The target was protein dehydratase from Halobacteria.

Target sequence: MTDLGEETRYLEDIEEGTIRCGETEVTADDIVEFGEQFDPLPIHTDPEAAAESRYDGIIASGYHTLSLSVRLLVDAVRSKRAVVAGVGIDDVRWHAPVRPGDTITVETTVLGTRPSESDPSVGVVHERIVAKKRDGTEVLTLENHELVERRDPDVDTAAADSAPGTGR

Starting minibinder sequence: SEALERLVRRLAGRIENEEVRQAFVKDSERALRNASPSWTPEELAKRIRTVYKYYKRQNKKALAAAAQ

Here is the predicted structure of the unmutated complex.
């Protein structure tokens, strides 16, 4: 049994600030497996070809680094929010290669929240995500937008309560 | 399988630098633990050999650095 629902964070519970989202090690097999499925360039899949490239060895696909970052965000933050859906990702930038043996850590900084104009039961969390190697080298930055339920979406439905159509 | 574990040990024996050898073994054992049931032993052996090609080059670099 988990107690995930006891401390579920709704839109109103989410404050600006930075949260560290844990870490994960990336292996050569991980890199090649992802590359073969999703980004099969030789620099991601073929150690001999990658050794002849400017990278001097296998590097992870940028999409692999993005997916790992999302996993860390889910494990640390999103699983504890009343998340409805992703809205979008902006300004994705890859700053440095990720290599076998690197450990990636992620931080998310909540830049703000806003209620949805079209659906008063939800709002949008805007956050900046930074993935770094253990030595502090930034490898990926992006801005994330996700829909989160409001704890008490405008429960004052006084117009609806005083209107004859509220299920009467 | 036993055969794939023997392959990992044989290839590890070709890696002279201890740190590189341990990294190869760790990477390879993780690959074997996480393998989909749909992978044939031959496909897994190919994955292990691909991993080995990476660590063989790391071993060469480590030996060159130690000789300086």
């Amino acid at each position: 049994m988990t107690d995930l629902g006891e401390e579920t964070r709704y839109l109103e519970d989410i404050e600006e600030g930075t949260i560290r989202c844990g870490e994960t090690e990336v292996t050569a097999d991980d890199i090649v497996e992802f590359g073969e499925q999703f980004d099969p360039l030789p620099i991601h899949t073929d150690p001999e070809a990658a050794a002849e490239s400017r990278y001097d060895g296998i590097i992870a696909s940028g999409y692999h680094t993005l997916s790992l970052s999302v996993r860390l965000l889910v494990d640390a933050v999103r699983s504890k929010r009343a998340v409805v859906a992703g809205v979008g990702i902006d300004d994705v930038r890859w700053h440095a290669p990720v290599r076998p043996g690197d450990t990636i850590t992620v931080e998310t900084t909540v830049l703000g929240t806003r209620p949805s104009e079209s659906d008063p039961s939800v709002g949008v969390v805007h956050e900046r995500i930074v993935a770094k190697k253990r030595d502090g080298t930034e490898v990926l930055t992006l801005e994330n937008h996700e829909l989160v339920e409001r704890r008490d979406p405008d429960v004052d439905t006084a117009a609806a309560d005083s209107a004859p159509g509220t299920g009467r | 399988s036993e055969a794939l574990e023997r392959l990992v040990r044989r290839l590890a024996g070709r890696i002279e630098n201890e740190e590189v050898r341990q990294a190869f073994v760790k990477d390879s054992e993780r690959a074997l633990r996480n393998a989909s049931p749909s992978w044939t032993p031959e496909e897994l052996a190919k994955r292990i050999r691909t991993v080995y090609k990476y660590y063989k080059r790391q071993n060469k670099k480590a030996l060159a650095a130690a000789a300086q």

All structures and binding effects described here were predicted by computation, and none was measured.

## Mutant 1: R30→Y

R30, in the binder's second helix, lay against target T27 and formed a salt bridge with target D30. Replacing it with tyrosine had a negative predicted effect. The mutant could not be placed reliably on the target, possibly because a neutral ring could not replace the charge pair.

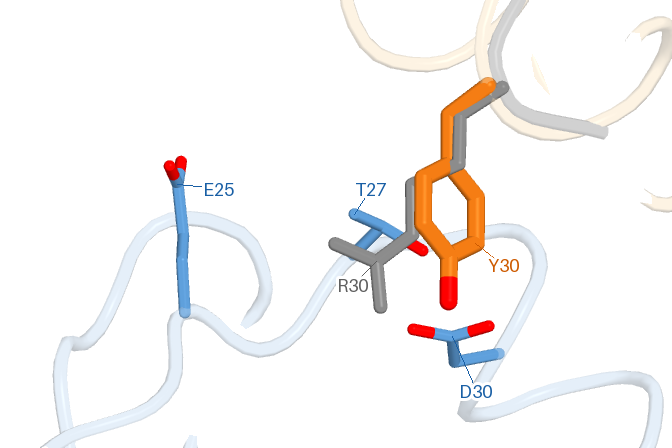
R30→Y beside target E25, T27 and D30, with the old side chain in gray, the new one in orange and target residues in blue. Throughout, dashed lines are the polar contacts of just the one model drawn; the text follows the consensus of the predictions, so the two can differ.

## Mutant 2: S28→M

Binder S28, also in helix 2, had no consistent contact with the target. Methionine brought a predicted gain, and this mutant became the current lead. M28 rested against target D29, suggesting that the longer side chain reached surface that serine could not. Among other shifts, binder V51 gained contact with target V32 and binder Y55 with target A28, while binder R30 lost its contact with target T27.

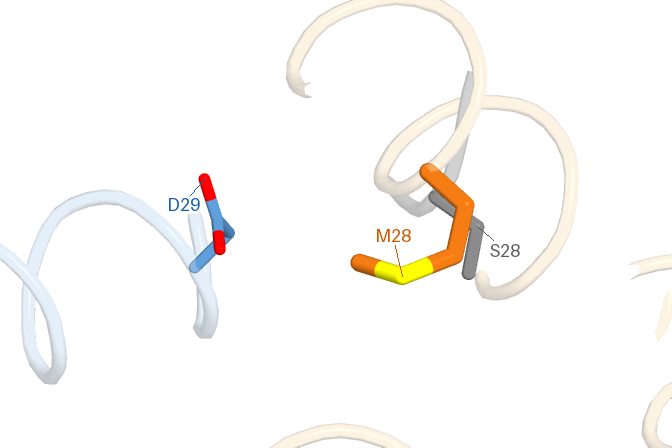
S28→M beside target D29.

## Mutant 3: R57→A

In helix 3, binder R57 touched target A51 and paired with the charge of target D56. Truncation to alanine produced a predicted loss. A57 held no stable contact, probably because a methyl group offered neither charge nor reach.

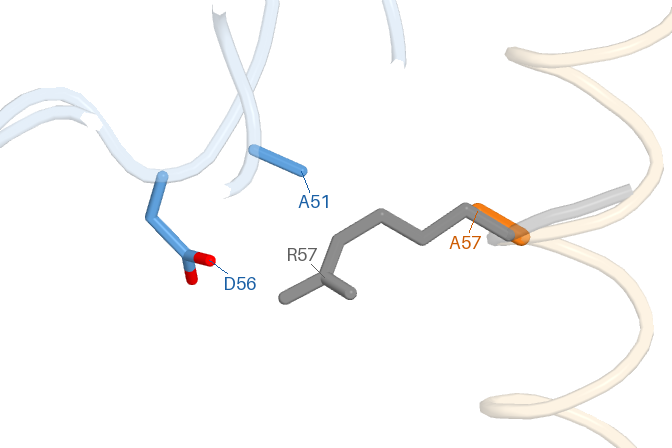
R57→A with target A51 and D56.

## Mutant 4: R47→K

Binder R47, in helix 3, formed salt bridges with target D29 and E33. Lysine left predicted binding about the same and was not carried forward. K47 kept both bridges, which likely explained the tolerance, although binder T50 lost contact with target V32.

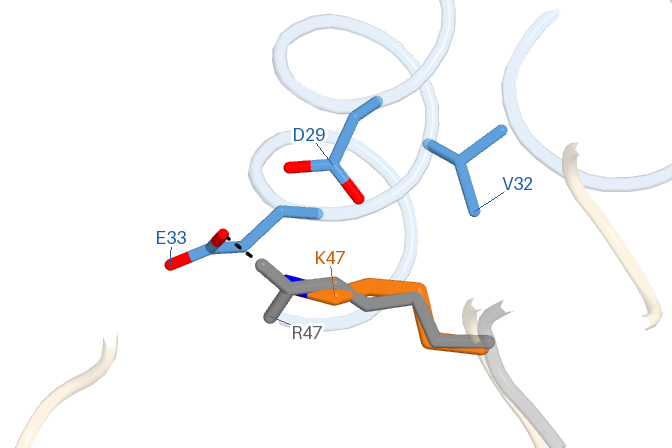
R47→K with target D29, V32 and E33.

## Mutant 5: R57→V

Valine replaced binder R57, the partner of target A51 and D56. The predicted effect was neutral, and the current lead kept its arginine. V57 gave up the salt bridge but still touched A51, and binder K61 gained a hydrogen bond to the backbone of target D56. Together, these contacts may have offset the missing charge.

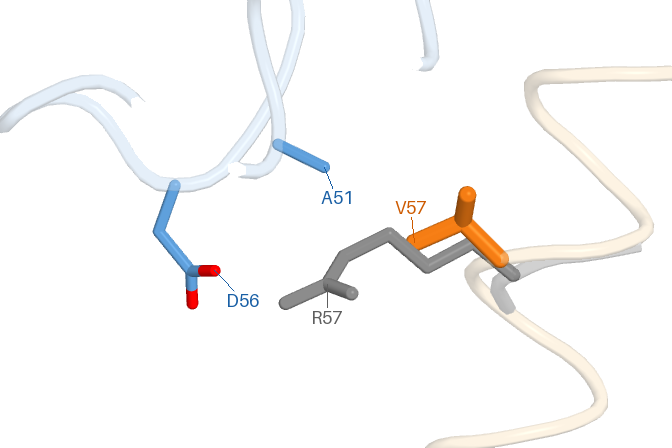
R57→V beside target A51 and D56.

## Mutant 6: R30→L

Binder R30, salt-bridged to target D30, was changed to leucine. The result was a predicted loss. L30 found no lasting partner, and binder V51 lost contact with target V32. As with tyrosine, an uncharged side chain seemed a poor match for the nearby carboxylate.

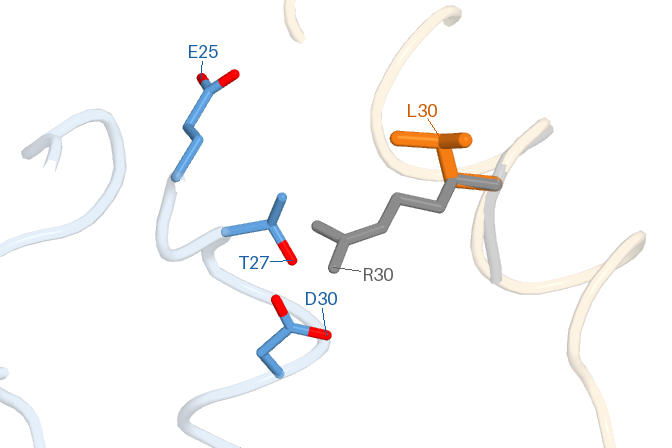
R30→L with target E25, T27 and D30.

## Mutant 7: R47→A

Alanine took the place of binder R47, which bridged target D29 and E33. The predicted effect was strongly negative, and no dependable binding arrangement emerged. Since lysine had been tolerated, this acidic patch appeared to need a long, positively charged partner.

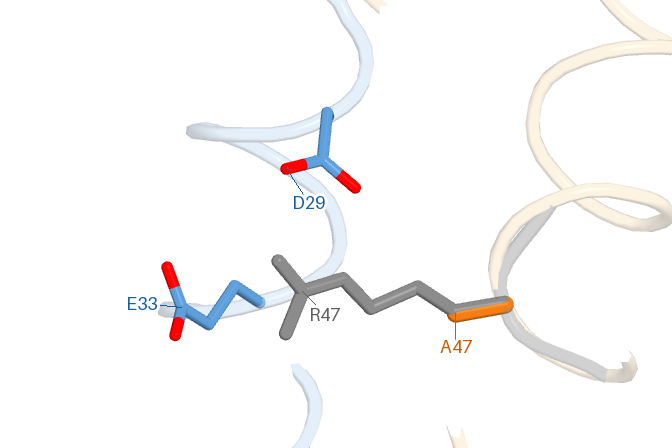
R47→A, superimposed on the earlier design's pose, with target D29 and E33.

## Mutant 8: R30→K and Y54→S

This mutant altered binder R30, paired with target D30, and binder Y54, which extended from helix 3 to sit among target A28, P47, I58 and P100. A large predicted loss followed, and the binder's placement became uncertain. Removing a ring from that nonpolar cluster was a plausible cause, but neither mutation was tested alone.

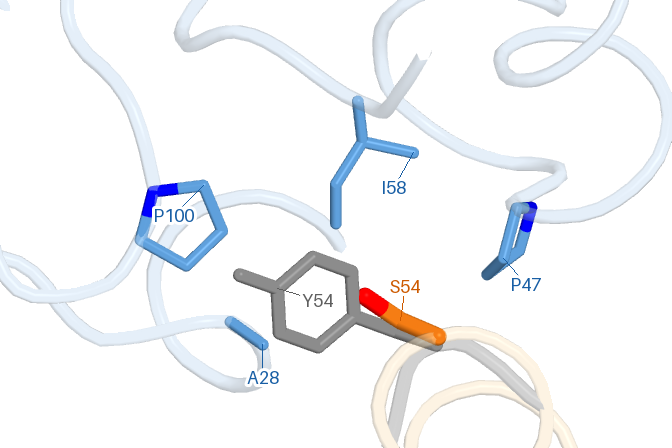
Y54→S, overlaid on the earlier design's pose, with target A28, P47, I58 and P100.

## Mutant 9: Y54→K

Here only binder Y54 was changed, placing lysine where the ring had met target A28, P47, I58 and P100. The predicted loss was large, with no reliable model of the complex. A flexible, charged chain was probably ill suited to hydrophobic surfaces that a broad ring could cover.

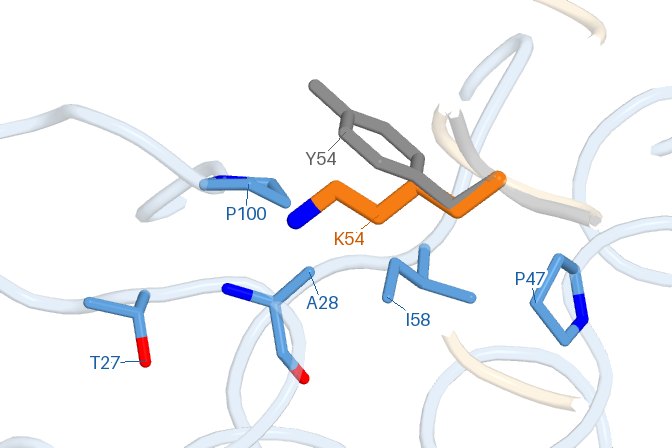
Y54→K, laid onto the earlier design's pose, with target T27, A28, P47, I58 and P100.

## Mutant 10: K53→F and Y54→F

Phenylalanine replaced both binder K53, which lay along target P47 and E48, and its helix 3 neighbor Y54 in the nonpolar cluster. Together they had a strongly negative predicted effect. No trustworthy bound structure was obtained, so contacts could not show whether the change at 53, the missing hydroxyl at 54 or both were responsible.

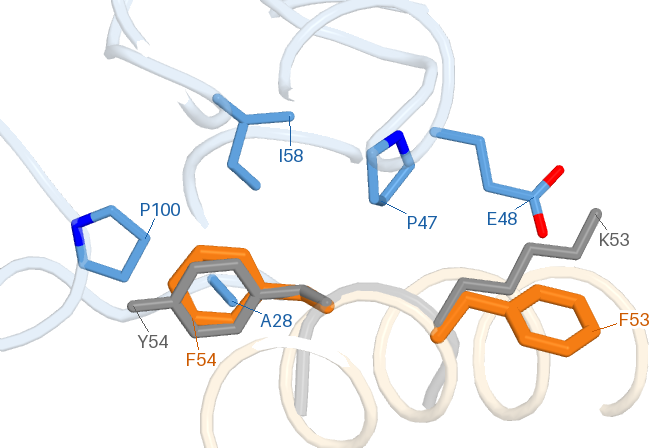
K53→F and Y54→F, superimposed on the earlier design's pose, with target A28, P47, E48, I58 and P100.

## Mutant 11: D27→V and R47→K

Binder D27, in helix 2, hydrogen-bonded to target T27 and to the backbone of target A28 and D29, while binder R47 bridged target D29 and E33. Mutating them to valine and lysine, respectively, gave a large predicted loss and left the binding mode unresolved. Because R47→K alone had been neutral, the likelier cause was valine, whose side chain cannot form hydrogen bonds.

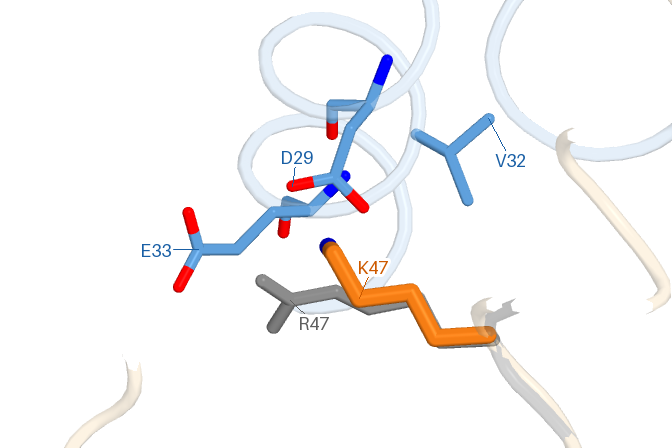
R47→K, overlaid on the earlier design's pose, with target D29, V32 and E33.

## Mutant 12: D27→S

Serine was substituted for binder D27, whose hydrogen bonds to target T27, A28 and D29 placed it near the like charge of D29. The predicted effect was strongly negative. S27 only grazed target T27 and D29, and binder V51 lost contact with target V32. Serine was presumably too short to sustain bonds that were worth more than any relief from repulsion.

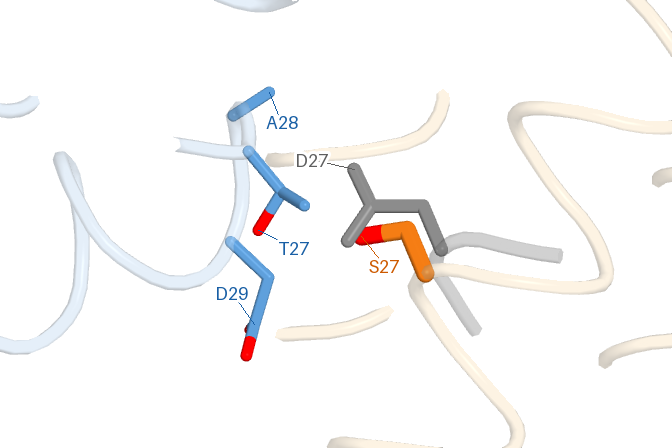
D27→S beside target T27, A28 and D29.

## Mutant 13: V51→I

Binder V51, in helix 3, nestled against target A28, D29 and V32. Enlarging it to isoleucine led to a predicted loss. I51 kept the same partners, but binder T50, Y54 and Y55 lost contact with target V32, I58 and A28, respectively. The extra bulk may have held these neighbors away from the surface.

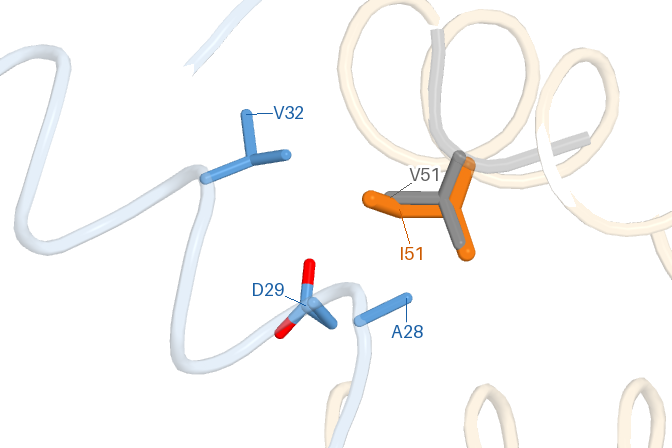
V51→I with target A28, D29 and V32.

## Mutant 14: A31→G and W39→Y

Binder A31, in helix 2, touched target D29, and binder W39, in a loop, leaned on target E33. Changing them to glycine and tyrosine yielded a large predicted gain, and both mutations joined M28 in the current lead. Y39 still lay against E33 and added hydrogen bonds to target E33 and Q37. G31 scarcely reached D29, and binder V51 lost contact with target V32. The tyrosine hydroxyl offered a plausible explanation, although the two mutations' contributions were not separated.

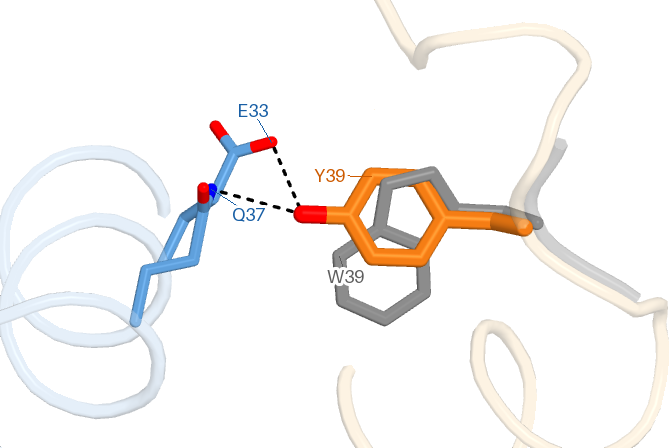
W39→Y beside target E33 and Q37.

## Mutant 15: R30→N and K53→R

Binder R30, paired with target D30, became asparagine, and binder K53, alongside target P47 and E48, became arginine. Relative to the current lead, the predicted effect was negative. R53 kept its partners and added a salt bridge to E48, whereas N30 made no persistent contact. The lost bridge may have outweighed the new one, consistent with earlier results at position 30, but neither change was isolated.

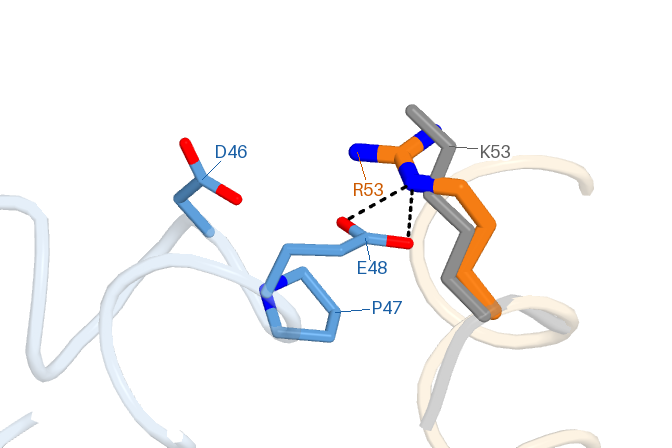
K53→R with target D46, P47 and E48.

## Mutant 16: R57→I

In the current lead, binder R57 touched target A51 and engaged target D56 through a salt bridge and a backbone hydrogen bond. Isoleucine had a positive predicted effect and was carried forward. I57 lay across target P47, E48 and A51, while binder K61 gained a hydrogen bond to the D56 backbone. The progression from alanine through valine to isoleucine suggested that enough nonpolar bulk could replace the charge, although isoleucine was tested in a later background.

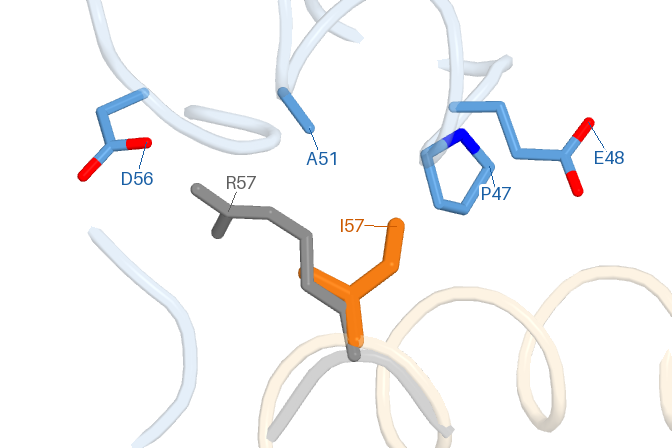
R57→I with target P47, E48, A51 and D56.

## Mutant 17: K53→P and Y54→F

Proline replaced binder K53, next to target P47 and E48, and phenylalanine replaced binder Y54, among target A28, P47, I58 and P100. The pair gave a predicted loss and was not retained. F54 preserved the ring's contacts, but P53 touched only E48. Among other shifts, binder T50 lost target V32 and P47, while binder V51 regained V32. Proline may have distorted helix 3, though a cost from the missing hydroxyl could not be excluded.

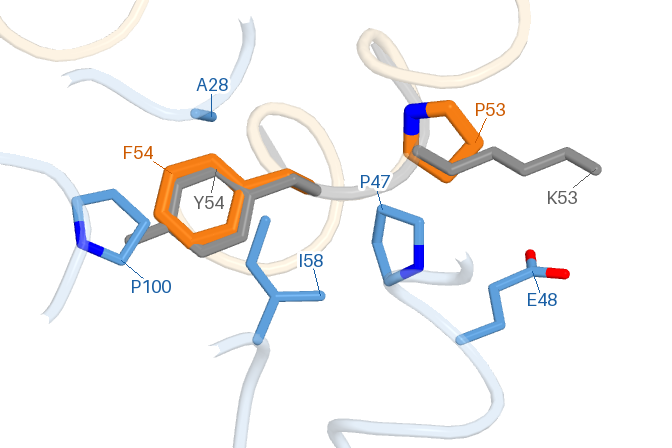
K53→P and Y54→F with target A28, P47, E48, I58 and P100.

## The resulting design and the target's preferences

The best design was mutant 16, which carried S28→M, A31→G, W39→Y and R57→I and showed a large predicted gain over the start.

Final sequence: SEALERLVRRLAGRIENEEVRQAFVKDMERGLRNASPSYTPEELAKRIRTVYKYYKIQNKKALAAAAQ

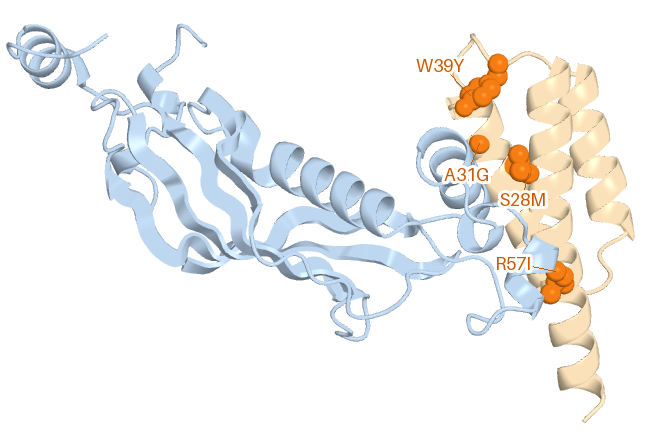
The whole final complex, with the target in pale blue, the binder in pale orange and side chains that differ from the start as orange spheres.

The predictions favored a binder that met the target's acidic helix with positive charge and hydrogen bonds. That meant arginine or lysine at binder position 47 for target D29 and E33, arginine at 30 for target D30, and aspartate at 27 for target T27 and the backbone at the start of that helix. Tyrosine at 39, reaching target E33 and Q37, was favored in combination with glycine at 31.

For packing, the predictions favored side chains sized to each site: tyrosine at binder position 54 among target A28, P47, I58 and P100, methionine at 28 against target D29, valine at 51, and isoleucine at 57 across target P47, E48 and A51. They argued against uncharged residues at 30, serine or valine at 27, alanine at 47 or 57, isoleucine at 51 and loss of the ring at 54. Binder K53 was changed only in double mutants, all with predicted losses, so keeping it remained the cautious choice.